# Designing a minibinder against a DUF5667 domain-containing protein

The target is a DUF5667 domain-containing protein from the Microgenomates group.

Target sequence: MLRRMIILLLFTLLLSYSPINAQEISDSPGAPDETTISDEIEYQLAYPGILPGHPLYKLKVLRDKIQIFLISTPGNKINCYLKQADKGIFATLLLAENGNDDLAAQTALKAEHNVTLINSQINGMSEKPDLELFDKLKTASLKHQETLASTKTHLDEEHQKTIDTVIEFSQRNLNEINRYESITPDRWSTDK

Starting binder: QSRSEQLYNFVVPAFSEIISKQKNGEPLDEDKVQEAADKLNELMATAESKSIDERAVKHLEPLG

All structures and binding outcomes described here are computed predictions, not measurements.

## Design 1

What happens when the binder is mutated from K to V at position 50?

The mutation is predicted to diminish binding sharply, so the starting binder remains the parent, the best design so far. Its K50, in helix 3, rests against target L70, whereas the variant has no reliable pose. The short, branched valine may lack lysine's reach.

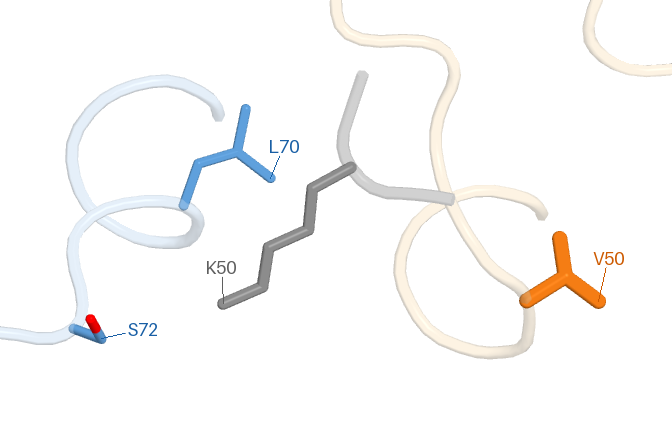
K to V at position 50 on the parent's pose, with the old side chain gray, the new one orange, and target L70 and S72 blue. Only one of the repeated predictions is pictured each time, with dashes for its possible hydrogen bonds; the discussion ignores those that don't recur across predictions.

## Design 2

How does the binder fare with A to F at position 37 and K to D at position 50?

The pair is predicted to be strongly deleterious and is dropped. The parent's A37, in helix 2, grazes target L59 and L62. The new contacts are uncertain, but a phenyl ring could crowd that space, and aspartate offers little nonpolar surface to target L70.

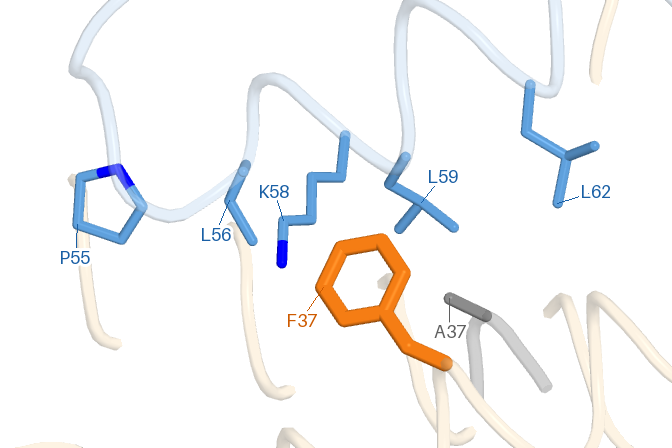
A to F at position 37 on the parent's pose, near target K58, L59 and L62.

## Design 3

What follows from L to M at position 28 with L to I at position 40?

These mutations are predicted to diminish binding greatly, and the parent stays. Its loop residue L28 meets target L56, while its L40 lies against target L62 and I66. Both replacements are hydrophobic, yet the variant cannot be placed reliably, suggesting that shape matters at one or both positions.

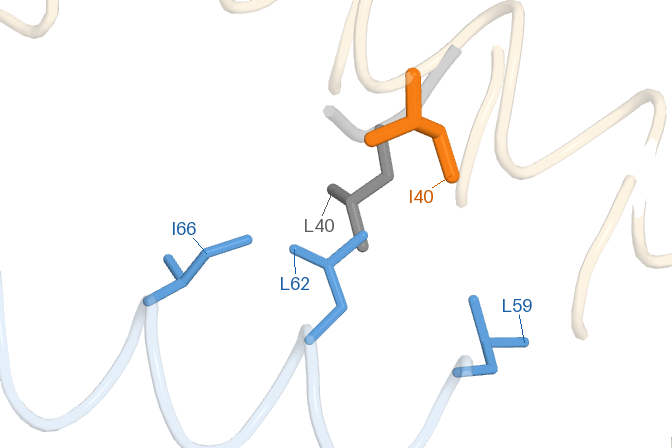
L to I at position 40 on the parent's pose, with target L59, L62 and I66.

## Design 4

What is the effect of Q to K at position 22?

It is predicted to be highly deleterious, so glutamine stays. From helix 1, binder Q22 hydrogen-bonds to target H54 and leans on target L56. Lysine's contacts are unresolved, but it adds a charge and cannot accept a hydrogen bond, which may spoil the pairing with histidine.

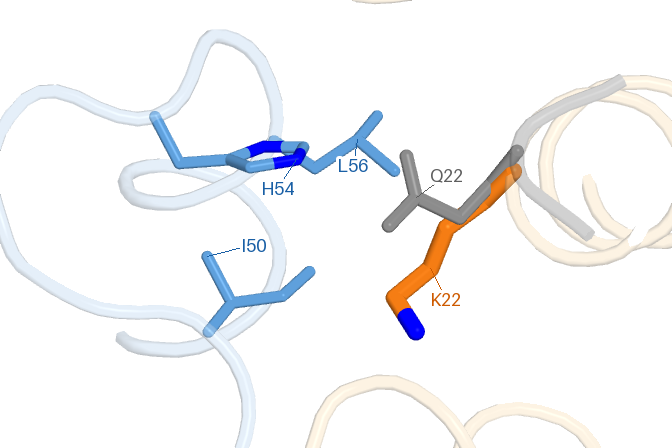
Q to K at position 22, with target I50, H54 and L56.

## Design 5

How does G to L at position 64 compare with the parent?

Leucine is predicted to diminish binding severely and is not kept. The binder's C-terminal G64 hydrogen-bonds through its backbone to target R63. No dependable pose emerges with leucine, perhaps because the chain end needs glycine's small size or flexibility.

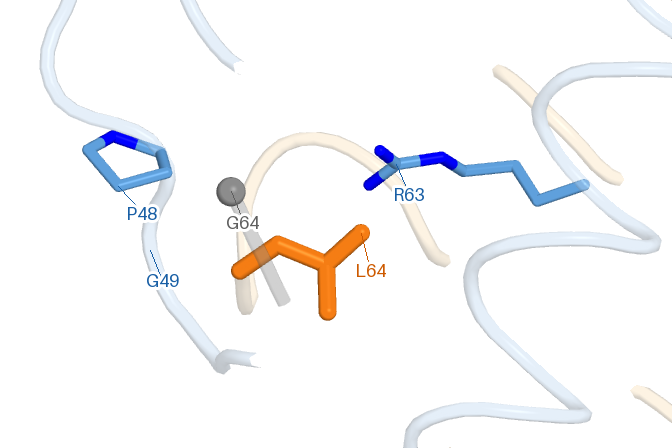
G to L at position 64 on the parent's pose, beside target P48, G49 and R63.

## Design 6

What do Q to M at position 1 and A to I at position 37 do together?

They are predicted to be very deleterious, leaving the parent unchanged. Binder Q1 has no steady target contact, while binder A37 sits close to target L59 and L62. Crowding by isoleucine is plausible, though the variant's pose is uncertain and neither mutation is tested alone.

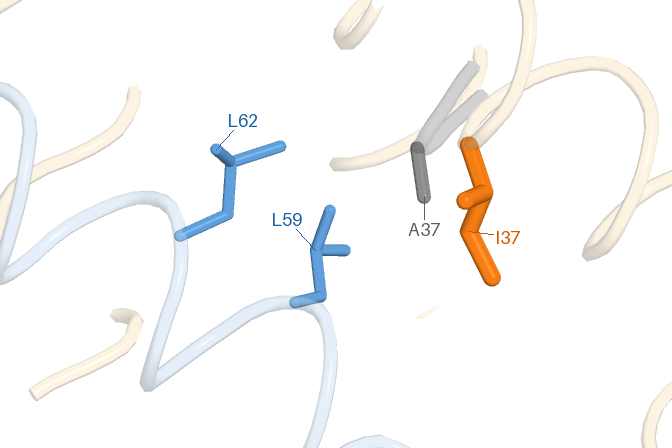
A to I at position 37 on the parent's pose, with target L59 and L62.

## Design 7

What comes of E to P at position 48 plus G to M at position 64?

The combination is predicted to diminish binding steeply and is set aside. Binder E48 lies in a loop without lasting target contact, but proline could reshape that loop. Methionine may disturb the terminal backbone bond to target R63, although the modelled complex is too uncertain to show this.

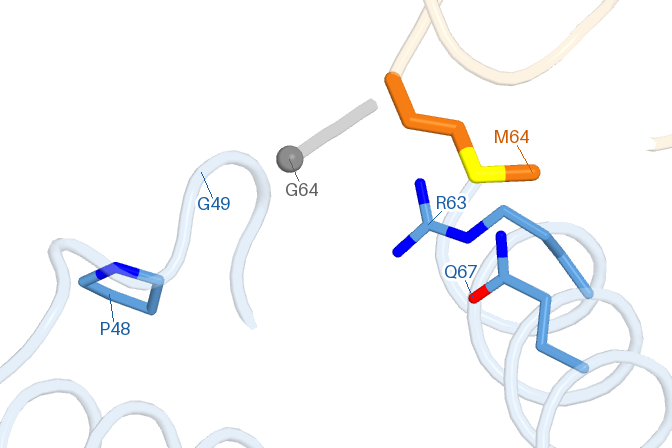
G to M at position 64 on the parent's pose, near target P48, G49, R63 and Q67.

## Design 8

How does the binder respond to Q to N at position 34 and L to V at position 60?

A strongly deleterious effect is predicted, so neither is retained. The parent's Q34 brushes target K58, and its L60 nestles against target L59 and R63, with a backbone hydrogen bond to that arginine. The variant has no clear placement, and its shorter side chains may fail to reach these partners.

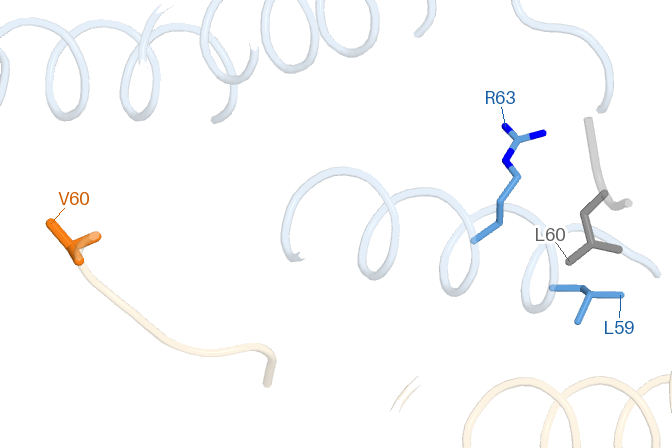
L to V at position 60 on the parent's pose, with target L59 and R63.

## Design 9

What does G to S at position 64 do?

Serine is predicted to diminish binding greatly, and glycine stays. Without a trustworthy pose, the fate of the backbone bond to target R63 is unknown. Since serine is small and polar, the result suggests that glycine's backbone freedom matters here.

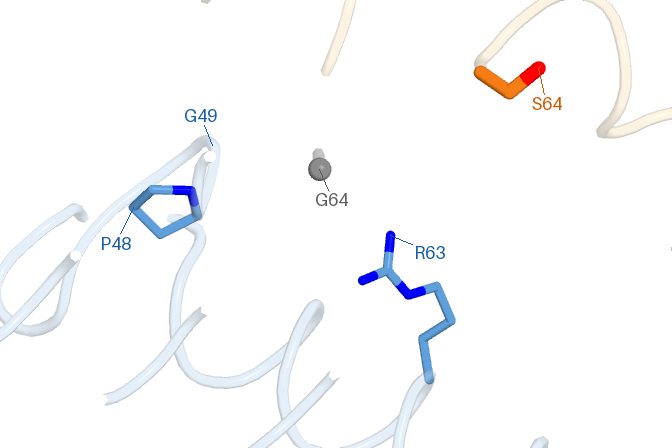
G to S at position 64 on the parent's pose, beside target P48, G49 and R63.

## Design 10

What happens with G to Y at position 64?

This mutation is predicted to be severely deleterious and is discarded. No contacts can be assigned to the ring. Like the other replacements here, tyrosine may keep the binder's terminus from settling against target R63.

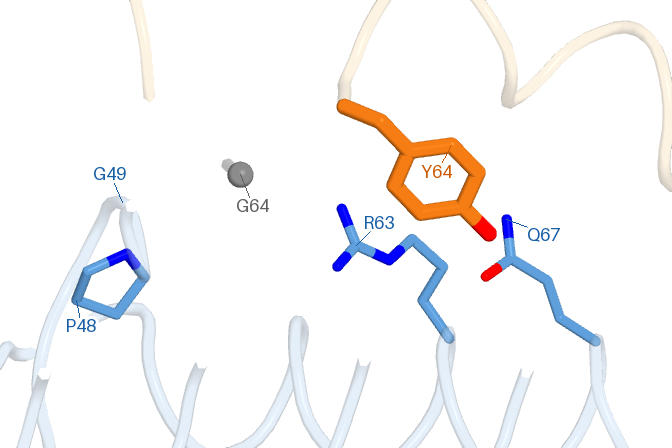
G to Y at position 64 on the parent's pose, near target P48, G49, R63 and Q67.

## Design 11

How does A to Q at position 37 fare?

Glutamine is predicted to diminish binding sharply, so the parent stands. Alanine's light contact with target L59 and L62 gives way to an uncertain pose. This design isolates position 37 and, in line with the phenylalanine and isoleucine designs, suggests there is little room there.

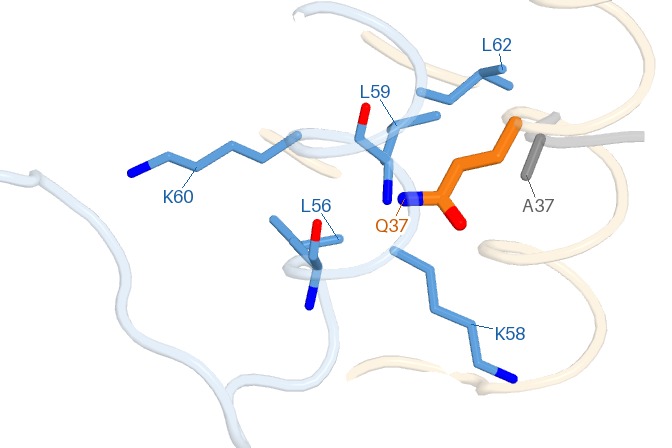
A to Q at position 37 on the parent's pose, with target K58, L59 and L62.

## Design 12

What results from L to V at position 40 with L to P at position 60?

Together they are predicted to be highly deleterious, and both leucines stay. The variant's contacts are unresolved. Valine may fall short of target L62 and I66, while proline could distort helix 3 where it meets target L59 and R63.

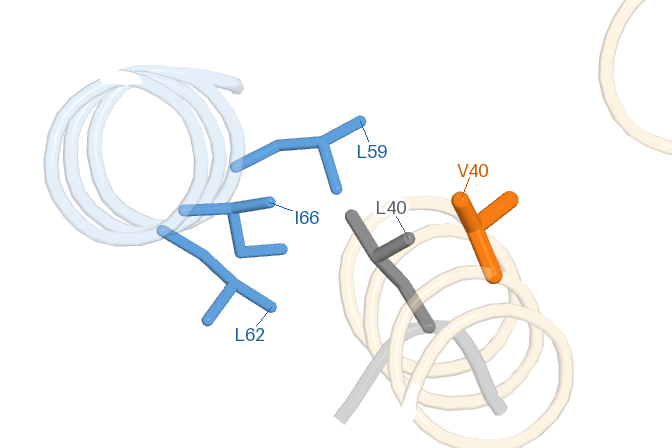
L to V at position 40 on the parent's pose, with target L59, L62 and I66.

## Design 13

What is the effect of D to E at position 53 and L to M at position 60?

The pair is predicted to diminish binding greatly and is not carried forward. The parent's D53 lies against target L70, but the variant yields no reliable complex. Glutamate keeps a charge beside that nonpolar residue, and methionine may fit target L59 and R63 less snugly than leucine; either could be responsible.

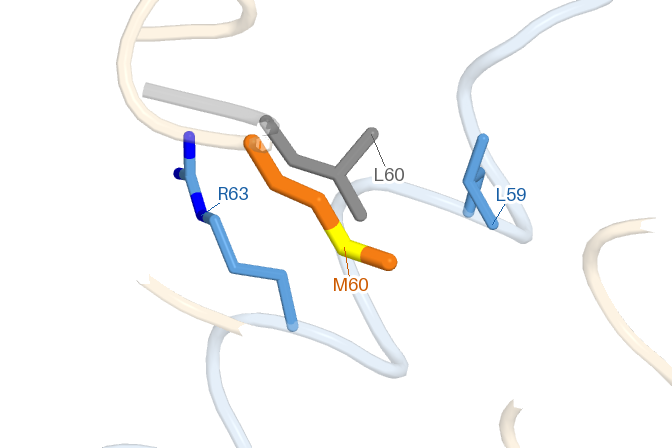
L to M at position 60 on the parent's pose, with target L59 and R63.

## Design 14

How does D to Y at position 53 compare with the parent?

Tyrosine is predicted to boost binding, and this design becomes the parent. Where aspartate meets only target L70, binder Y53 covers target I66 as well, and binder E54 gains a contact with target L70. An aromatic ring probably suits this hydrophobic stretch of helix better than a carboxylate, which is costly to shield from water.

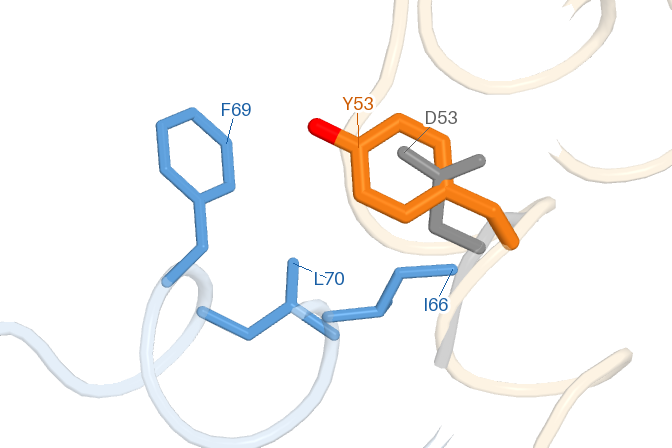
D to Y at position 53, with target I66, F69 and L70.

## Design 15

What follows from I to L at position 18 with E to R at position 54?

The pair is predicted to be strongly beneficial, and both join Y53 in the new parent. Binder I18 presses on target L56, whereas L18 only skims target L56 and L59. Binder R54 keeps glutamate's contact with target L70 while reversing the charge. Elsewhere, the backbone of binder G64 gains a hydrogen bond to target K87. The local contacts do not explain so large a gain, and neither mutation can be credited alone.

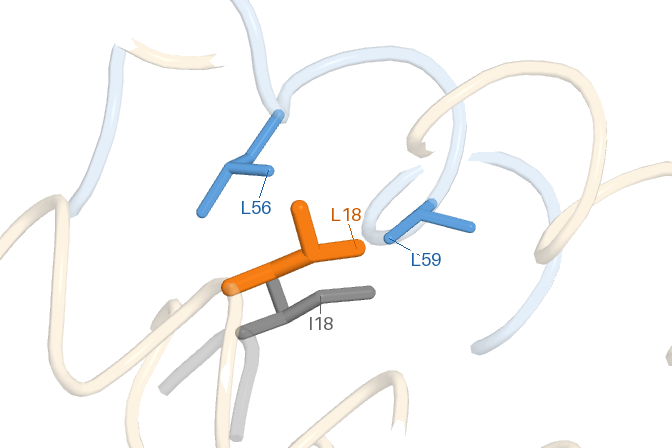
I to L at position 18, with target L56 and L59.

## What this target wants from a binder

The best design overall is design 15, which carries L18, Y53 and R54 and is predicted to bind far better than the start.

Final binder: QSRSEQLYNFVVPAFSELISKQKNGEPLDEDKVQEAADKLNELMATAESKSIYRRAVKHLEPLG

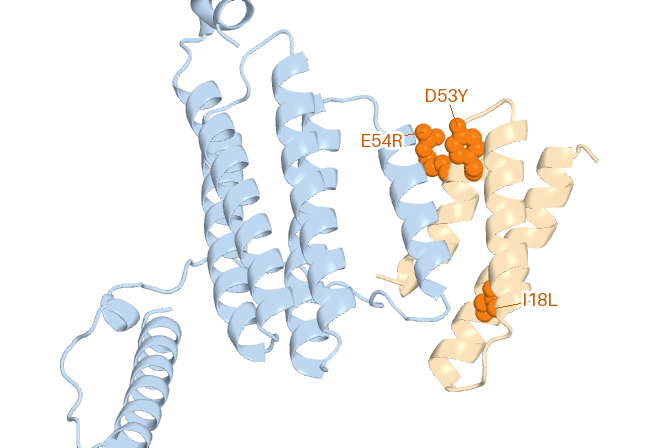
The final complex, with the target pale blue, the binder pale orange and side chains that differ from the start as orange spheres.

The predictions favor hydrophobic side chains along the target's nonpolar helical surface. Binder F15, L28, V33, L60 and L63 cover the patch around target L56 and L59. Binder L40, M44, Y53 and V57 continue across target L62, I66, F69 and L70, with tyrosine preferred to aspartate at position 53. The long side chains of binder K50 and R54 also reach target L70.

Hydrogen bonds complete the modelled interface. Binder Q22 pairs with target H54, and binder Q34 with target K58. The binder's backbone bonds from L60 to target R63, from L63 to target I50, and from G64 to target K60, R63 and K87.

On the binder, the predictions favor keeping glutamine at 22, a small alanine at 37, lysine at 50 and glycine at 64, and avoiding bulk at 37 or a side chain at 64. They also lean against replacing the leucines at 28, 40 and 60, although that evidence comes only from paired mutations.